The starting design was a 93-residue minibinder that lay with its first and third helices against a hemerythrin-like domain-containing protein from Desulfovibrionaceae. All structures and binding outcomes described here were computed, not measured.

Target sequence: MAFIEWTDKNKVNIEEVDDQHRQLFAILNRLHSSVVEGKEQGELFSILDELIEYTVYHFQTEEKLYIEHAFPGYEDHKFEHDKLTGTAVELQTKLRNGSATLSFELLDFLHDWLMDHTLGLDQEMGPFMNERGVF

Starting binder sequence: SSKLSKEERERLLEEAGAIVRKTAYLFYKNGKERESGDKEFIRKAYKDFLKRKESFLKIAKILLNYPDVRNRIKGAIKEINFFERKYKKLLSQ

Co-folded model of the target and the binder:
């Protein structure tokens, strides 16, 4: 069983967004497996960097859709995106300077956040965009 | 510190880390049984975990006396405690 599992409940019915969510799940699963297997720290940080970079890219995709279609939830969703991005950069800095560690508790936080993002916030966006012909 | 060499402390620290990784492997490998709420399976897994925890704690007690590895073993203690909380939560459901 994967650490984080994609199901139809995570689907927002926008192909590009769903593909990106599946990719985020895949990167997180790879990070978790690498920690369990005891991979060296450089590899773990490289995967974490990949996760953070892809998250920023993914938020840009969603925010472009918000603007293009005048999504009324834009400001609330962007606020949450910016908050997580700031938290992720701070964490990355702390891990690199040794003041934080990549723990199973941190992996649980990332799991819960990604589940909450796909099952919560993005479930508002999906129907709005679908009504405007975006799939 | 005269009791253990630096090499012996590092070897014990590696052994403690291996116990944490084995615990994680066994916990996540058995996701199907965890999600189904199979209480007999979970109780057996927890009992086996407690035996590993006993061995782990003997190592941790030794290493806590050595400043050069103390923070690293404290990190491992946090991970063992994390999995103990996970098991207890599953058994309380």
């Amino acid at each position: 069983m994967a650490f984080i599992e994609w199901t139809d409940k995570n689907k927002v019915n926008i192909e590009e967004v769903d593909d990106q969510h599946r990719q985020l799940f895949a990167i997180l699963n790879r990070l978790h497996s690498s920690v369990v297997e005891g991979k060296e720290q450089g590899e773990l940080f490289s995967i974490l960097d990949e996760l953070i970079e892809y998250t920023v890219y993914h938020f840009q995709t969603e925010e472009k859709l918000y603007i293009e279609h005048a999504f009324p939830g834009y400001e609330d969703h962007k606020f949450e995106h910016d908050k997580l991005t700031g938290t992720a950069v701070e964490l990355q800095t702390k891990l690199r300077n040794g003041s934080a560690t990549l723990s199973f508790e941190l992996l649980d936080f990332l799991h819960d956040w990604l589940m909450d993002h796909t099952l919560g916030l993005d479930q508002e966006m999906g129907p709005f965009m679908n009504e405007r012909g975006v799939f | 510190s005269s009791k253990l060499s630096k090499e012996e402390r590092e070897r014990l620290l590696e052994e403690a880390g291996a116990i944490v990784r084995k615990t994680a492997y066994l916990f996540y490998k058995n996701g199907k049984e965890r999600e189904s709420g199979d209480k007999e399976f979970i109780r057996k897994a927890y009992k086996d975990f407690l035996k590993r925890k006993e061995s782990f704690l003997k190592i941790a007690k030794i290493l806590l006396n050595y400043p050069d590895v103390r923070n690293r073993i404290k990190g491992a203690i946090k991970e063992i405690n994390f999995f103990e909380r996970k098991y207890k939560k599953l058994l309380s459901q």

Target F104 sat among binder A24 and Y28 from helix 1 and E79, F82 and F83 from helix 3. Binder R21 and Y25 rested against target V36, binder E35 reached target M1, and binder K86 formed a salt bridge with target D108. Each mutant was made from the best design so far, called the parent sequence.

## F82H+K86R

After F82H+K86R, the binder was predicted to hold the target far more loosely than the parent sequence did. Binder F82 had lain against target F104, E105 and D108, beside the K86 salt bridge. The mutant could not be placed reliably, so neither mutation could be singled out.

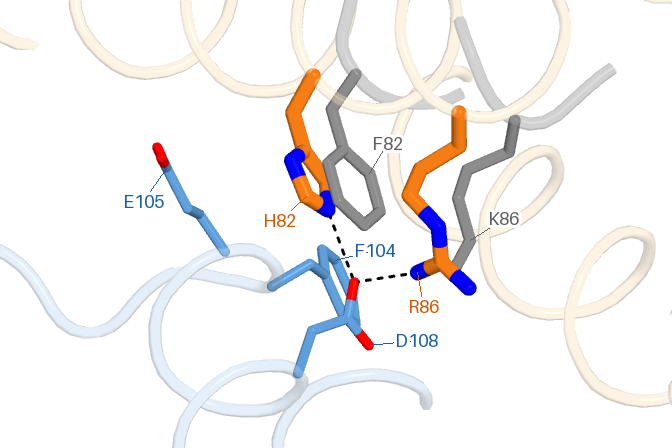
F82H+K86R is shown with old side chains in gray, new ones in orange, and target F104, E105 and D108 in blue. Only one of the repeated predictions is pictured each time, with dashes for its possible hydrogen bonds; only those that persist from model to model count as bonds in the text.

## G31R+E79N

Introducing G31R+E79N improved predicted binding. On helix 1, G31 had only grazed target M1, whereas arginine lay against M1, hydrogen-bonded to the target A2 backbone and formed a salt bridge with target E5. Binder N79 lost contact with target S103 but kept the hydrogen bond to the target F104 backbone. Arginine's reach and charge plausibly helped, though its effect was not isolated. This mutant became the parent sequence.

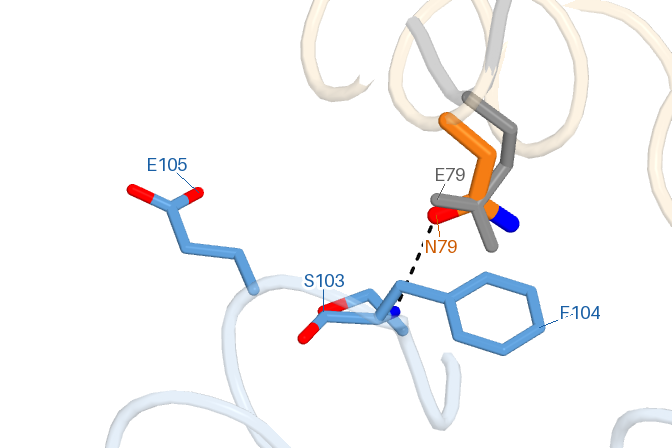
E79N is shown beside target S103, F104 and E105.

## K74R+F82Y

Binding was computed for K74R+F82Y, which hurt it greatly. Neither residue at binder position 74, on helix 3, touched the target steadily. The Y82 hydroxyl added a hydrogen bond to target D108, and binder R85 gained a salt bridge with target E105. These contacts did not explain the decline.

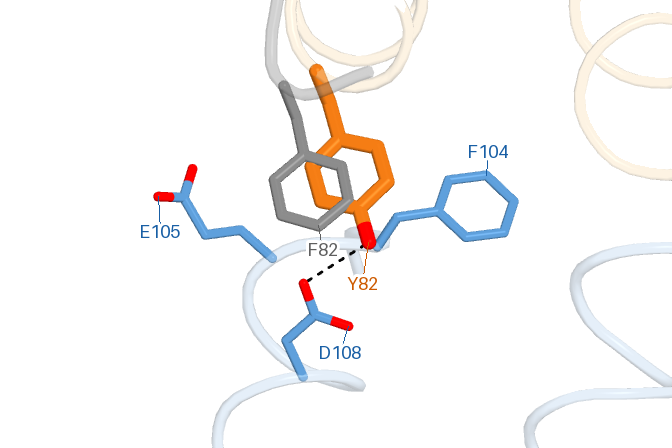
F82Y is shown beside target F104, E105 and D108.

## G75N+N79D

After G75N+N79D, the modelled binder held on about as tightly as the parent sequence, which was retained. On helix 3, N75 settled against target T101, which glycine had only brushed. Binder D79 kept the hydrogen bond to the target F104 backbone, as might be expected from its resemblance to asparagine.

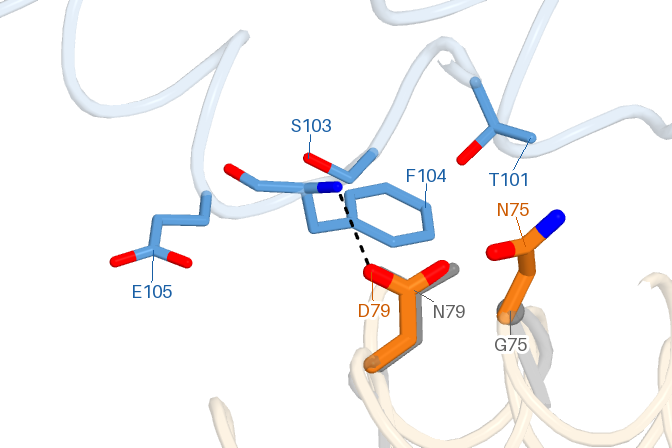
G75N+N79D is shown with target T101, S103, F104 and E105.

## R31M+F83Y

Introducing R31M+F83Y brought a steep decline in predicted binding, with no dependable placement on the target. Methionine lacks the charge that binder R31 had offered target E5, and tyrosine added a polar hydroxyl where binder F83 had met target F104. Either could have been costly.

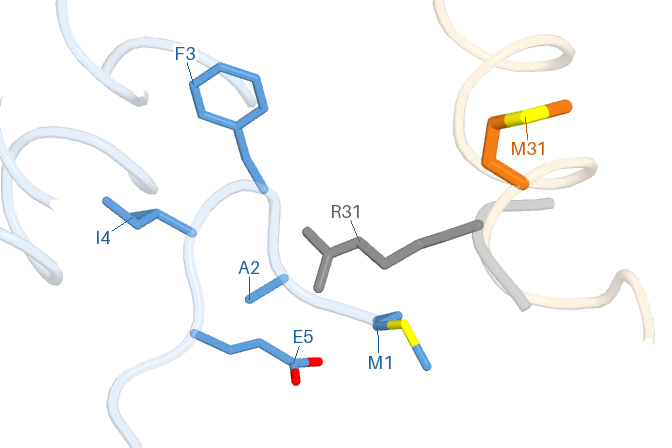
R31M is overlaid on the parent's pose, near target M1, A2, F3, I4 and E5.

## R21K+F82W

Binding was modelled for R21K+F82W, which hurt it badly. Binder R21 had contacted target V36 and G38, and lysine kept its charge but not its broad, flat tip. Tryptophan enlarged the ring that had faced target F104. The mutant's position was too uncertain to reveal new contacts.

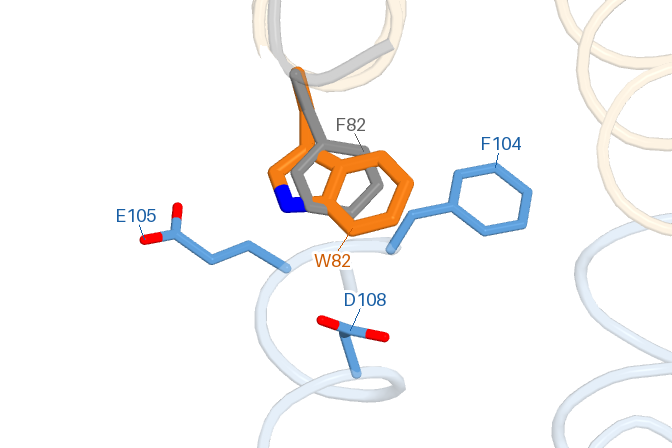
F82W is shown with target F104, E105 and D108.

## R21T+N79S

After R21T+N79S, the predicted hold was far looser than the parent's, and no clear binding arrangement emerged. Both side chains became shorter, perhaps weakening the contacts of binder position 21 with target V36 and G38, or of position 79 with target F104.

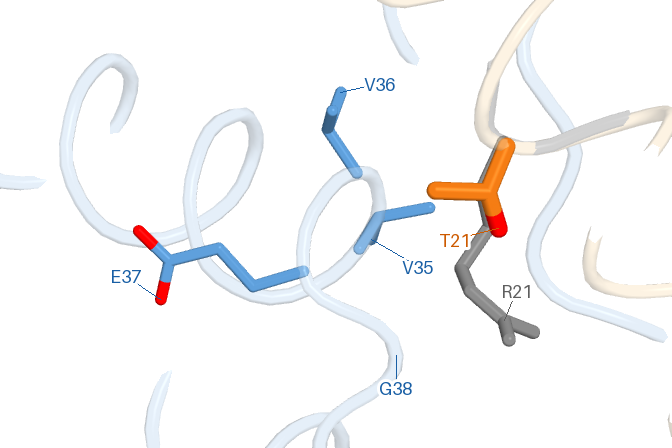
R21T is overlaid on the parent's pose, near target V35, V36, E37 and G38.

## G75D+F82Y

Introducing G75D+F82Y gave a large improvement in predicted binding. Binder D75 hydrogen-bonded to target T101, whose hydroxyl suits a carboxylate. Binder Y82 kept the ring's contacts and added a hydrogen bond to target D108. On helix 1, Y28 also gained a hydrogen bond to D108, and V20 came against target F104.

F82Y had fared poorly alongside K74R, so the gain may have come from D75 or from the combination. This mutant became the parent sequence, carrying G31R+E79N with it.

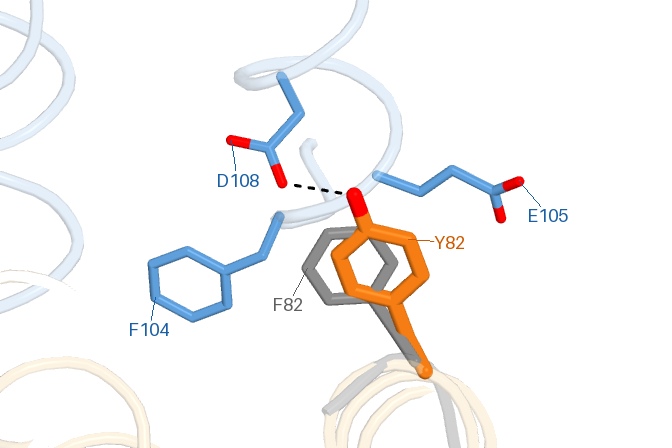
F82Y is drawn with target F104, E105 and D108.

## R31K+Y82F

Binding was computed for R31K+Y82F, which hurt it. Binder K31 kept the salt bridge with target E5 but lost the hydrogen bond to the target A2 backbone. Target D108 lost its hydrogen bonds to binder positions 82 and 28, and the parent's salt bridge from R85 to target E105 disappeared. Even conservative mutations apparently disturbed a wider polar network.

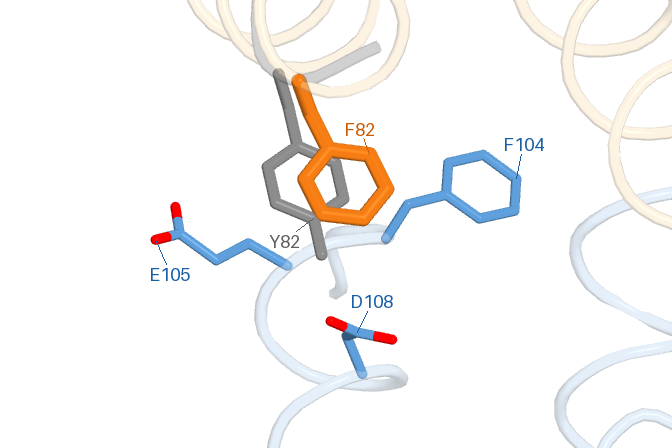
Y82F is shown beside target F104, E105 and D108.

## R21S+Y28V

After R21S+Y28V, the binder was expected to hold on more loosely than the parent sequence. Binder Y28 had spanned target F3, H32, F104 and D108, while the smaller valine reached only M1 and F3. Binder S21 hydrogen-bonded to the target V36 backbone but lost target G38, and binder Y25 left V36. The new bond seemingly could not offset the lost coverage.

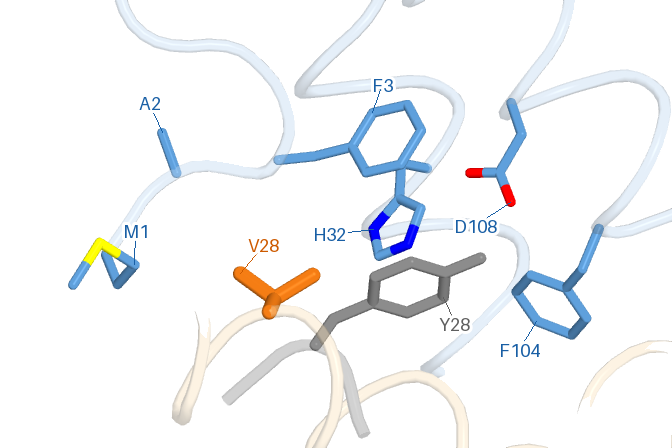
Y28V is shown with target M1, A2, F3, H32, F104 and D108.

## R21T+Y82H

Introducing R21T+Y82H produced a sharp fall in predicted binding and left the binder's placement unresolved. Threonine may have been too short to span target V36 and G38, and histidine too short to reproduce tyrosine's hydrogen bond to target D108.

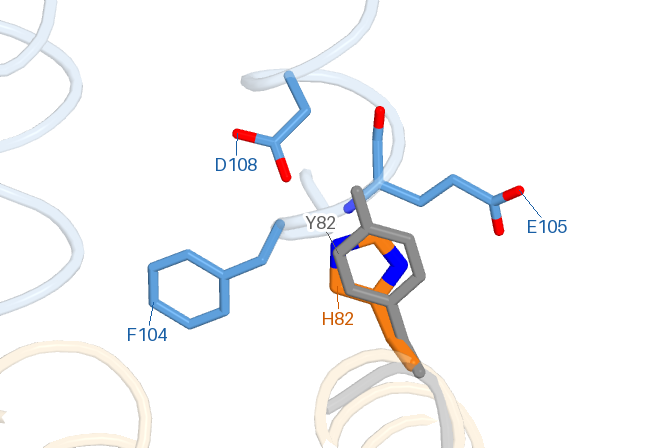
Y82H is overlaid on the parent's pose, near target F104, E105 and D108.

## R31N+N79Y

Binding was modelled for R31N+N79Y, which hurt it severely. No trustworthy complex emerged. Asparagine at binder position 31 could not supply the salt bridge to target E5, and a bulky ring at 79 may have crowded the target F104 backbone.

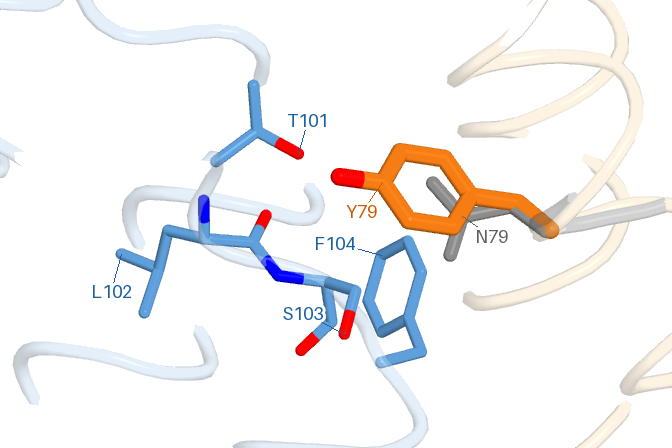
N79Y is overlaid on the parent's pose, near target T101, L102, S103 and F104.

## V20I+R31Y

After V20I+R31Y, the computed hold was far looser than the parent's. Binder Y31 still met target M1 but lost arginine's polar links to target A2 and E5. Binder I20, though larger than valine, only skimmed target F104. Binder R21 also lost target G38, Y25 lost target V36, and Y28 lost its hydrogen bond to target D108, suggesting that helix 1 sat less well.

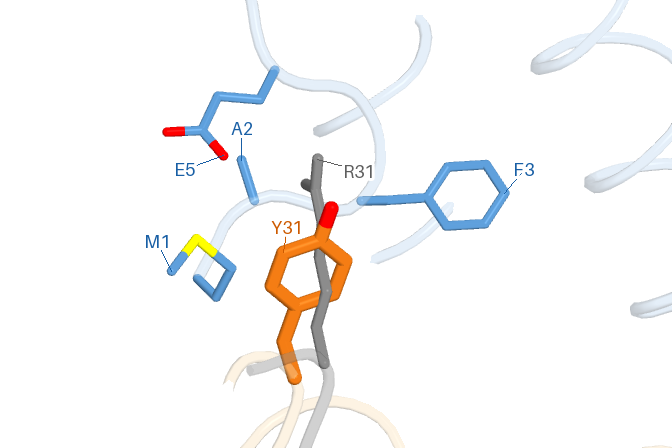
R31Y is shown beside target M1, A2, F3 and E5.

## R21Y+N79E

Introducing R21Y+N79E led to a large decline in predicted binding, without a reliable bound structure. Tyrosine put a rigid ring where flexible arginine had met target V36 and G38. Glutamate at binder position 79 had bonded to the target F104 backbone in the starting design, but its share of this loss was unknown.

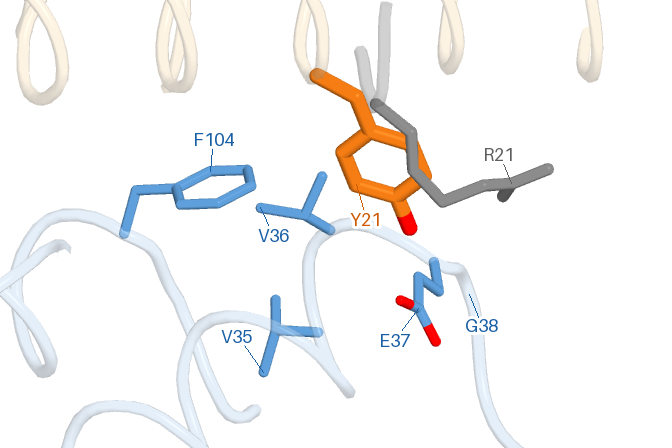
R21Y is shown with target V35, V36, E37, G38 and F104.

## D75N+Y82F

Binding was computed for D75N+Y82F, which hurt it greatly. Binder N75 kept the hydrogen bond to target T101, and binder R31 added contact with target E5. However, binder positions 82 and 28 again lost their hydrogen bonds to target D108, and binder V20 left target F104. The missing hydroxyl, the lost charge at 75, or both may have been responsible.

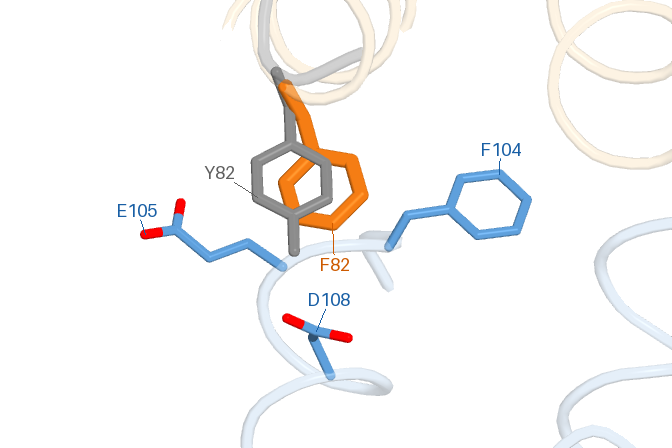
Y82F is drawn with target F104, E105 and D108.

## R21L+F83G

After R21L+F83G, the binder was predicted to hold on far more loosely than the parent sequence, in no well-defined position. Leucine shortened the side chain facing target V36 and G38. Glycine removed a ring from beside target F104 and may also have destabilized helix 3.

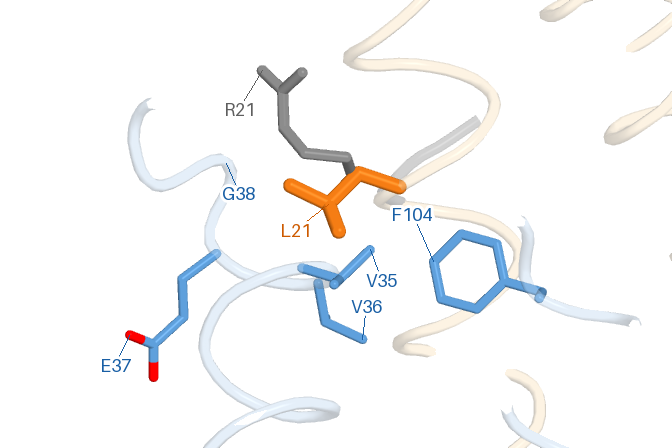
R21L is overlaid on the parent's pose, near target V35, V36, E37, G38 and F104.

## Y28W+Y82F

Introducing Y28W+Y82F caused a steep drop in predicted binding. Binder W28 still touched target F3 and H32 but lost F104 and D108, while binder F82 kept only the ring's contacts. Both positions remained aromatic, but neither hydrogen-bonded to target D108, suggesting that rings alone were not enough to match the parent.

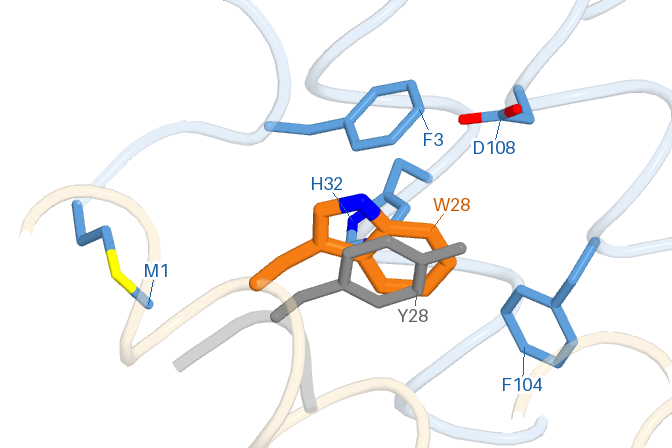
Y28W is shown with target M1, F3, H32, F104 and D108.

## Y28E+N79R

Binding was modelled for Y28E+N79R, which hurt it badly and left the new contacts uncertain. Glutamate removed binder Y28's ring and may have repelled target D108. Arginine may have been too long for N79's place against the target F104 backbone.

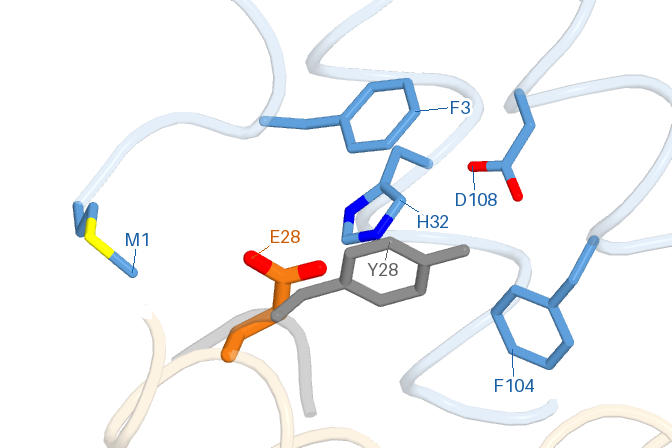
Y28E is shown with target M1, F3, H32, F104 and D108.

## The final design and what the predictions favored

The best design carried G31R+G75D+E79N+F82Y. It was predicted to bind far better than the starting design, with a confidently modelled interface.

Final binder sequence: SSKLSKEERERLLEEAGAIVRKTAYLFYKNRKERESGDKEFIRKAYKDFLKRKESFLKIAKILLNYPDVRNRIKDAIKNINYFERKYKKLLSQ

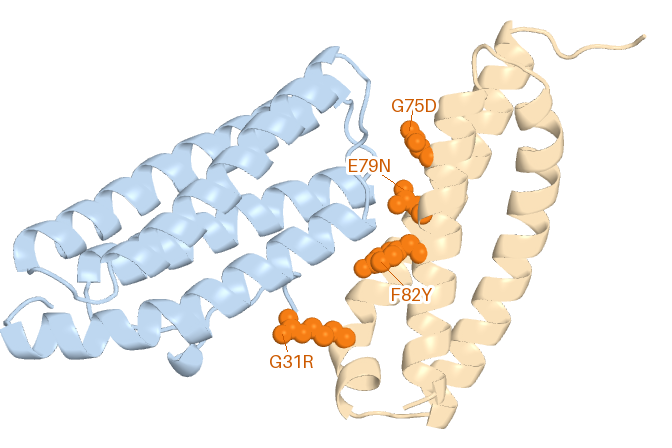
The final complex is shown with the target in pale blue, the binder in pale orange, and side chains changed from the start as orange spheres.

Mutations always came in pairs, so preferences at single positions remain inferences. The predictions favored a hydrophobic surround for target F104, built from binder V20, A24, Y28, Y82 and F83, with a compact asparagine or aspartate at 79 bonding to its backbone. Beside this, they favored tyrosines at binder positions 28 and 82 bonding to target D108, together with aspartate at 75 for target T101. Positive side chains met the target's acids: binder R31 with E5, R85 with E105, and K86 with D108. Arginine was also favored at binder position 21, against target V36 and G38.

The predictions argued against replacing binder R21, R31 or F83, placing bulky residues at 79, or exchanging the tyrosines at 28 and 82, even for other aromatic residues. They also showed that an added hydrogen bond did not guarantee a gain: F82Y accompanied both a large predicted loss and a large predicted improvement.